# Nanobody design against L-rhamnose mutarotase

The target is L-rhamnose mutarotase from an Acidobacteriota bacterium, an enzyme that interconverts the α and β forms of L-rhamnose. The site is a mostly helical patch of mixed charged and nonpolar side chains, and the binder is a 112-residue nanobody (VHH). All structures and binding outcomes here come from computation, and none is measured.

Target sequence: MRQAFILTIRPGMEERYRETHRAVWPELIVEASRAGIRNHSSFVNGRTVFVYVEADNIDEANEKLMQVPIKLRWNKFMEDILEPGSTPLEEVFHMD

Starting nanobody: EVQLVESGGGLVQAGGSLRLSCVASGITLEDDALAWYRQPPGNERDWVATIVDDITIYADSVKGRFTVSRDNAKNTLYLQMNSLEPEDTATYYCWDHDDRIWGQGTLVTVSS

Predicted complex (target, then binder):
């Protein structure tokens, strides 16, 4: 299964967002993989972040991640960098 | 002054054990996300283990052999290392995610 959504970077935090994502916490990567996330890409244009993820069950993977303390700390760490909320995107085409 | 100070490194034979300590001063470790990293000779720092809210997380290379813990009363983070292998040879650092501070490192050498 695939999921995509948009996040918004707070004004002036564009380089800070890039900096933190060049060194994503290894614990978070391990826990995301254990929760079933197989591919995670973040793309940036200006203040817009485009996130793409894959998992066998997206809802189950996201539910598992919400129980992980290091993920909650990452989310708190990002509060000064990202505006709250996300914009879900509809998949309108897929090719293997 | 805020410091993290690692100790307990040394020379040990393969299959042996060591316990590393990281003592904090000027900050309180309780409630912080705390990690051990290691830097093998000539390589980058690699993540080893983390403890946060009494939940522990390990790199695959050390899982089942290493145990991270903390003693909040002593303001100390520990790493118990068992079944040591030559590939575990590195300088070991403690890291506080919340305060974003490194220790000075302690050298562990594992001989065959």

Residues are numbered sequentially along each chain, not by an antibody scheme. On the target, the site comprises helical residues P26, E27, V30, E31, R34, P69, I70 and R73, with W25 and V68 in loops. The nanobody meets it with all three CDRs and with framework residue W47. Each mutant is compared with the reference, meaning the leading design at that point, which is initially the starting nanobody.

## CDR1 and the edge of CDR2

The first mutant is A33I, in CDR1, where the binder's small alanine rests against target R73. The swap is predicted to impair binding severely. The model cannot place the mutant on the target with confidence, so there are no new contacts to read. One possibility is that the interface, as arranged in this design, does not accommodate the branched side chain.

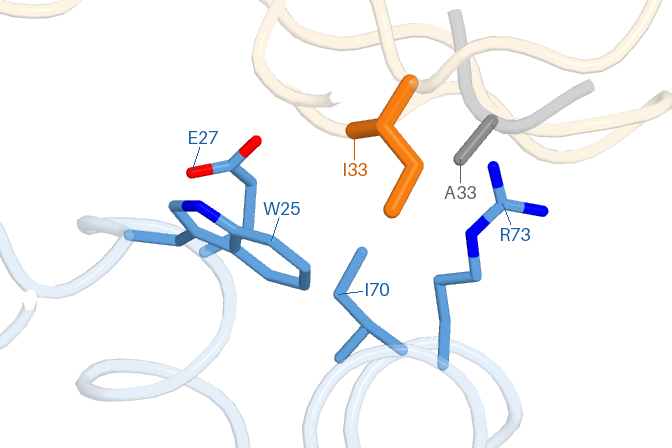
A33I beside target W25, E27, I70 and R73, with the old side chain in gray, the new one in orange and target residues in blue. Dashes in these pictures mark polar contacts in a single prediction; the description keeps to bonds found in a majority of the models.

A35S/I57K changes two binder residues: A35 of CDR1, which only grazes target E27, and I57 of CDR2, which lies against target E27, E31 and I70. This pair is strongly disfavored by the calculation and yields no reliable complex. A lysine near two glutamates looks attractive on paper, but it gives up the compact nonpolar shape of isoleucine, and the serine adds polarity too. Neither swap is tested alone, so the loss cannot be assigned to one of them.

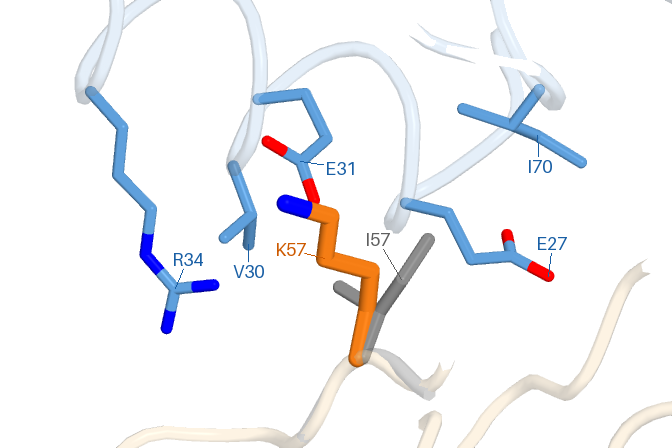
I57K laid onto the earlier design's pose, with target E27, V30, E31, R34 and I70.

## The CDR3 flank

R100N replaces a CDR3 arginine that sits close to a like charge, target R16. The mutant underperforms in silico by a wide margin, and its position on the target becomes uncertain. The contacts do not explain this, since removing a repulsion would be expected to help. The starting nanobody remains the reference.

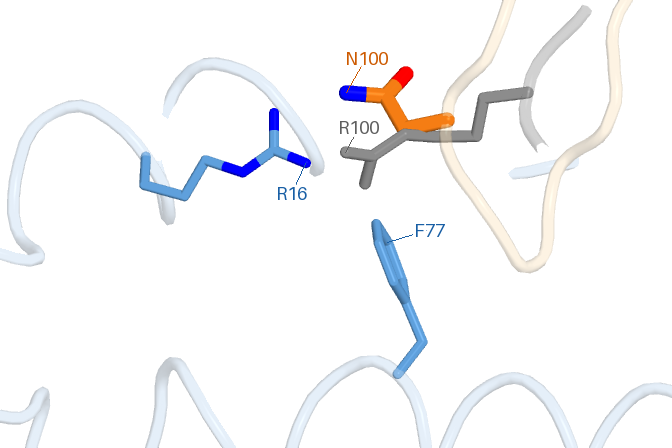
R100N with target R16 and F77.

## Around the target's glutamates

In I55Y/H97R, the CDR2 isoleucine being replaced touches target P69, while the CDR3 histidine leans on target W25 and E27 and hydrogen-bonds to the latter. The double swap is predicted to improve binding and becomes the reference. Binder Y55 keeps the P69 contact and also reaches target E31, lying against it and forming a hydrogen bond. Binder R97 stays on W25 and makes a salt bridge with E27. Nearby, binder I57 trades target I70 for V30. Both new side chains plausibly help by pairing a polar tip with a glutamate while covering nonpolar surface, but the credit belongs to the pair.

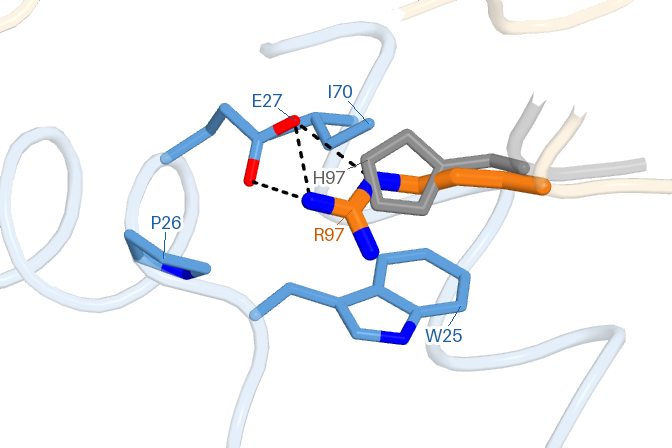
H97R with target W25, P26, E27 and I70.

T50L alters the CDR2 threonine that sits against target E27 and hydrogen-bonds to it. By the model, this mutant is much less likely to bind, and no dependable pose emerges. Leucine has no hydroxyl, so it would probably cover the glutamate's carboxylate without offering it a partner.

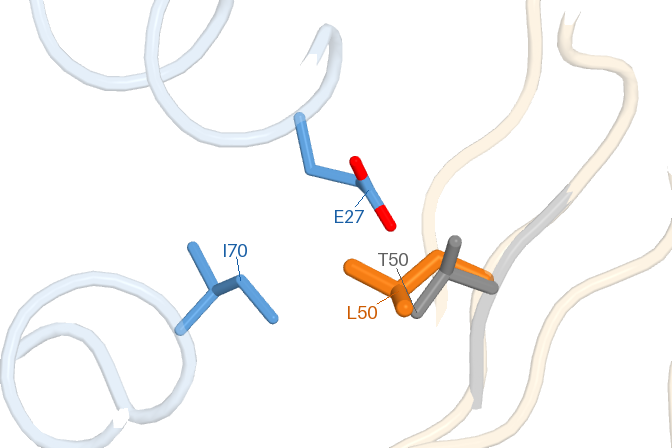
T50L laid onto the earlier design's pose, with target E27 and I70.

Y55S shortens the binder tyrosine that spans target E31 and P69 and hydrogen-bonds to E31. The calculation disfavors it heavily and does not settle on a complex. Serine retains a hydroxyl, but it probably cannot carry that group as far as E31, and it has no ring to cover the proline.

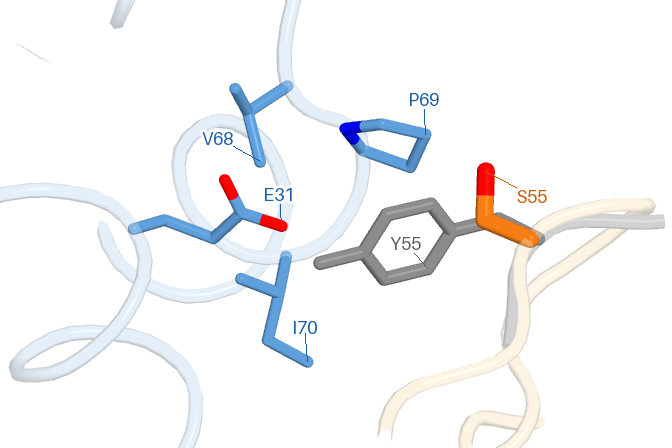
Y55S laid onto the earlier design's pose, with target E31, V68, P69 and I70.

T50I returns to the binder threonine bonded to target E27, this time keeping its β-branched shape. The swap is predicted to be highly deleterious, again without a trustworthy placement. Branching evidently does not substitute for the hydroxyl, although isoleucine's extra bulk could also be responsible.

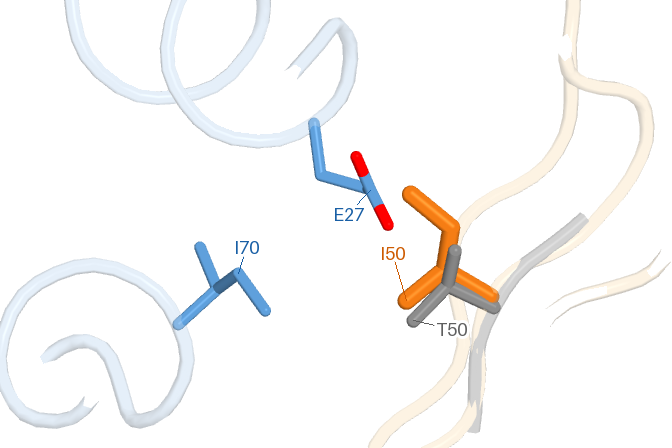
T50I laid onto the earlier design's pose, with target E27 and I70.

## Target R73 and E27

D98N neutralizes the CDR3 aspartate that forms a salt bridge with target R73. The mutant underperforms in silico, though it still has a defined pose. Binder N98 only brushes R73, and binder I57 regains contact with target I70. Since asparagine is nearly the same size as aspartate, the lost charge is the likely cause.

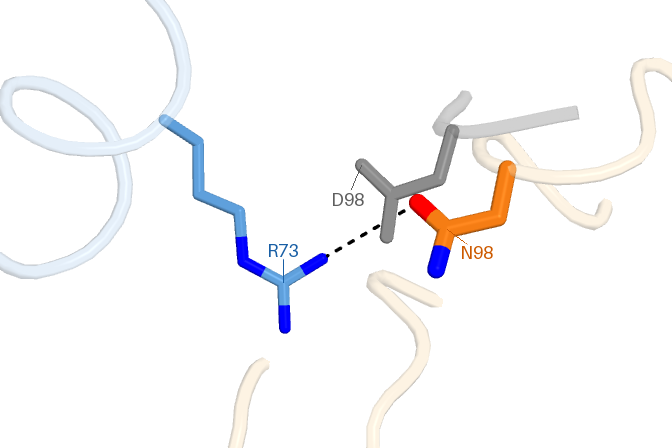
D98N with target R73.

T50A trims the binder threonine on target E27 to a methyl group. Predicted binding is greatly impaired, and the model finds no convincing way to dock the mutant. Because a smaller residue fares as badly as the two larger ones, crowding alone is an unlikely explanation. All three lack the hydroxyl, which points to the hydrogen bond with E27. The reference keeps T50.

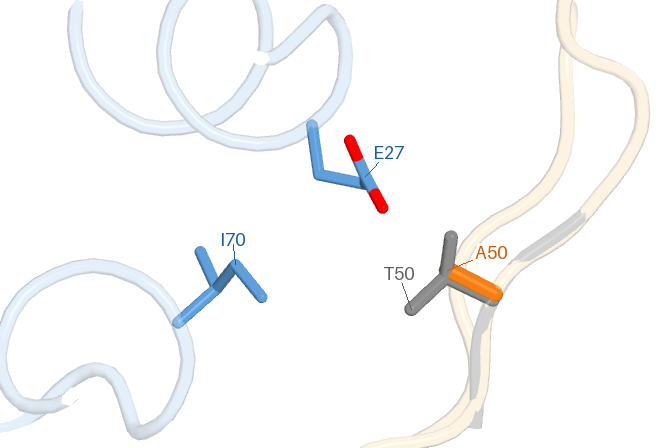
T50A laid onto the earlier design's pose, with target E27 and I70.

## The CDR1 loop

A33P puts a proline in place of the binder alanine that touches target R73. The swap is predicted to be neutral and is not carried forward. Binder P33 rests on R73 much as alanine does, which suggests that the loop tolerates the ring without gaining anything from it.

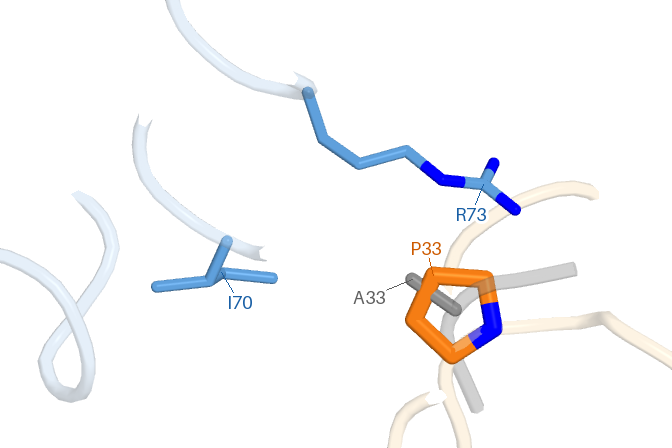
A33P with target I70 and R73.

D32H changes the neighboring CDR1 aspartate, which has only glancing contact with target R73. This mutant outperforms the reference in silico and takes its place. Binder H32 is just as marginal a partner for R73, so the contacts do not account for the gain. An effect on loop shape or on the charge of this acidic stretch is possible, but speculative.

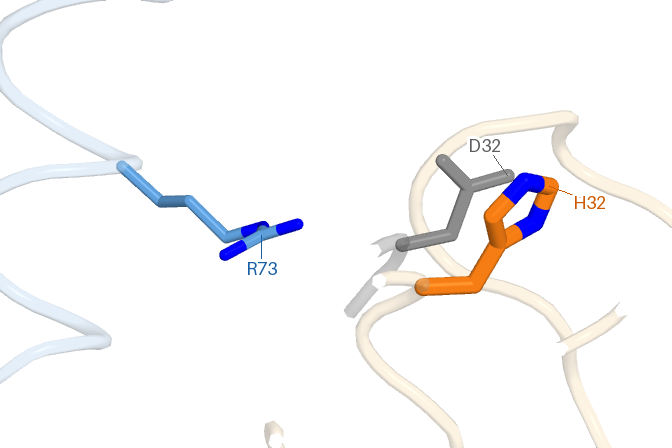
D32H with target R73.

## The CDR2 tip and its CDR3 counterpart

Y55N replaces the binder tyrosine, which in the current reference hydrogen-bonds to target E31 and lies across E31, V68 and P69. The model rates the mutant less likely to bind. Binder N55 loses the hydrogen bond and retains only a faint touch on P69. As with serine, a short polar side chain seems unable to supply the reach and surface of the aromatic ring.

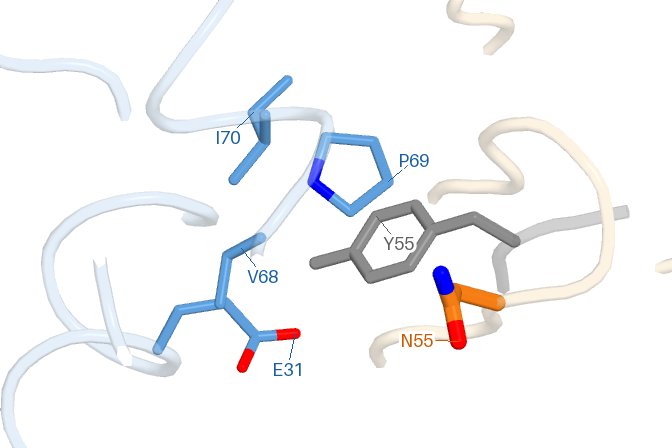
Y55N with target E31, V68, P69 and I70.

Y55I/R97K restores the original isoleucine in place of that same tyrosine on target E31, V68 and P69. It also substitutes lysine for the binder arginine that lies on target W25 and pairs with E27. The combination is predicted to impair binding sharply, leaving no well-defined complex. Isoleucine cannot hydrogen-bond to E31, and lysine keeps the charge but lacks arginine's flat guanidinium group. Either could matter, and this mutant does not separate them. The reference retains Y55 and R97.

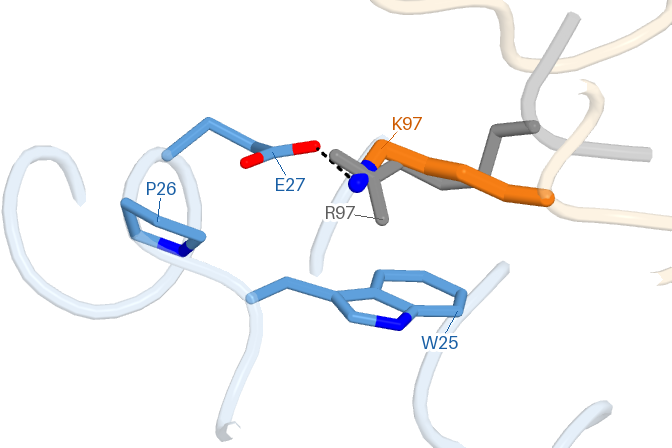
R97K with target W25, P26 and E27.

## Nonpolar contacts around target I70

A33I is now made in a background carrying D32H/I55Y/H97R, where the binder alanine still touches target R73. Here it is favored by the calculation and becomes the reference. Binder I33 extends to target W25 and I70 while keeping R73. Its neighbors adjust: binder V52 loses I70, and the salt bridge to R73 passes from binder D98 to binder D53. The added nonpolar contact is the likely benefit. Since the same swap is strongly disfavored in the starting nanobody, the intervening changes apparently let the interface accept it, though which of them matters is unknown.

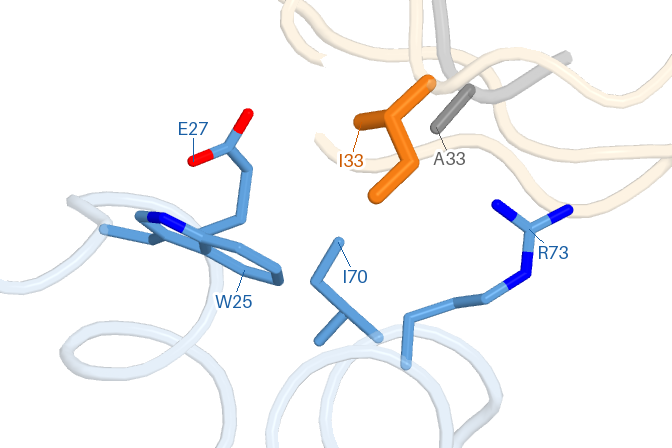
A33I with target W25, E27, I70 and R73.

V52I adds a carbon to the CDR2 valine, whose contact at this stage is with target R73. The swap is predicted to be beneficial and joins the reference. Binder I52 lies against target P69 and I70 instead, and the R73 salt bridge moves back from binder D53 to D98. The longer side chain probably fits this nonpolar patch better, recovering contacts that valine makes in the starting design.

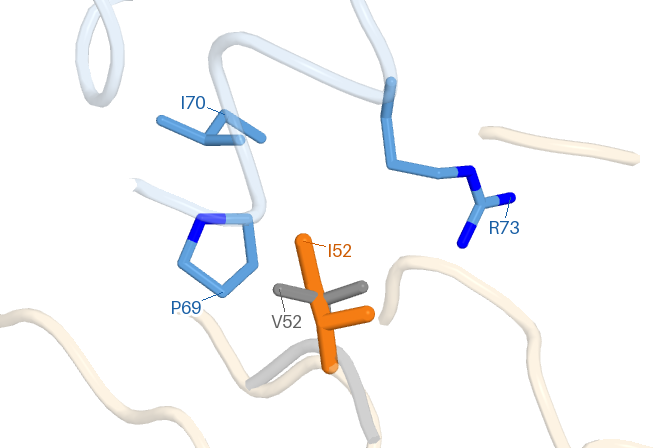
V52I with target P69, I70 and R73.

## The CDR3 periphery

R100Q changes the binder's CDR3 arginine, which by now has no lasting contact with the target. Predicted binding is essentially unchanged, and the reference keeps the arginine. Binder Q100 likewise finds no stable partner, as expected for a position outside the interface. The contrast with R100N may reflect the different side chain or a more fragile starting design, and the contacts do not resolve it.

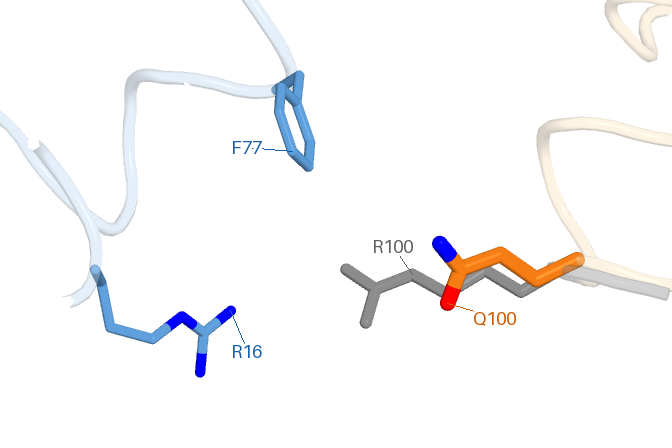
R100Q with target R16 and F77.

## The resulting interface

The best design overall carries D32H/A33I/V52I/I55Y/H97R. It outperforms the starting nanobody in silico by a large margin, and its interface is predicted with confidence.

Final nanobody: EVQLVESGGGLVQAGGSLRLSCVASGITLEDHILAWYRQPPGNERDWVATIIDDYTIYADSVKGRFTVSRDNAKNTLYLQMNSLEPEDTATYYCWDRDDRIWGQGTLVTVSS

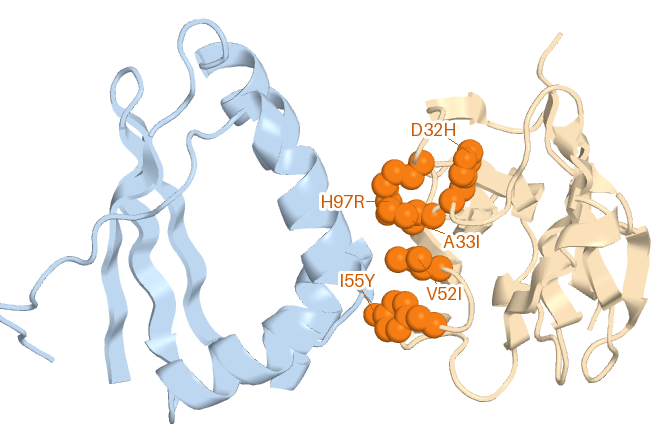
The whole final complex, with the target in pale blue, the binder in pale orange and side chains that differ from the start as orange spheres.

## What this target wants from a binder

The predictions favor a suitable partner for each of the target's central charged residues. Target E27 takes a small hydroxyl side chain, binder T50, along with a salt bridge from binder R97, which also lies on target W25. Target E31 takes a long aromatic hydrogen-bond donor, binder Y55, whose ring covers target V68, P69 and I70. Target R73 takes a carboxylate from binder D98 and a backbone hydrogen bond from binder D31.

Around these pairs, the model favors nonpolar bulk. Binder I33 meets target W25, I70 and R73, and binder I52 meets P69 and I70. Binder W47 covers target P26, E27 and V30, and binder I57 covers E27, V30 and E31, though neither is varied alone. Histidine is preferred to aspartate at binder position 32 for unclear reasons. Binder K63 remains near the like charge of target R34 and is untested.

The calculations argue against nonpolar residues at binder position 50, short polar ones at 55 and loss of the charge at 98. They also disfavor A35S/I57K and Y55I/R97K as pairs, and R100N in the starting design. Context matters too: isoleucine at binder position 33 is favored only after other swaps are in place, so a swap rejected in one background can merit another test in the next.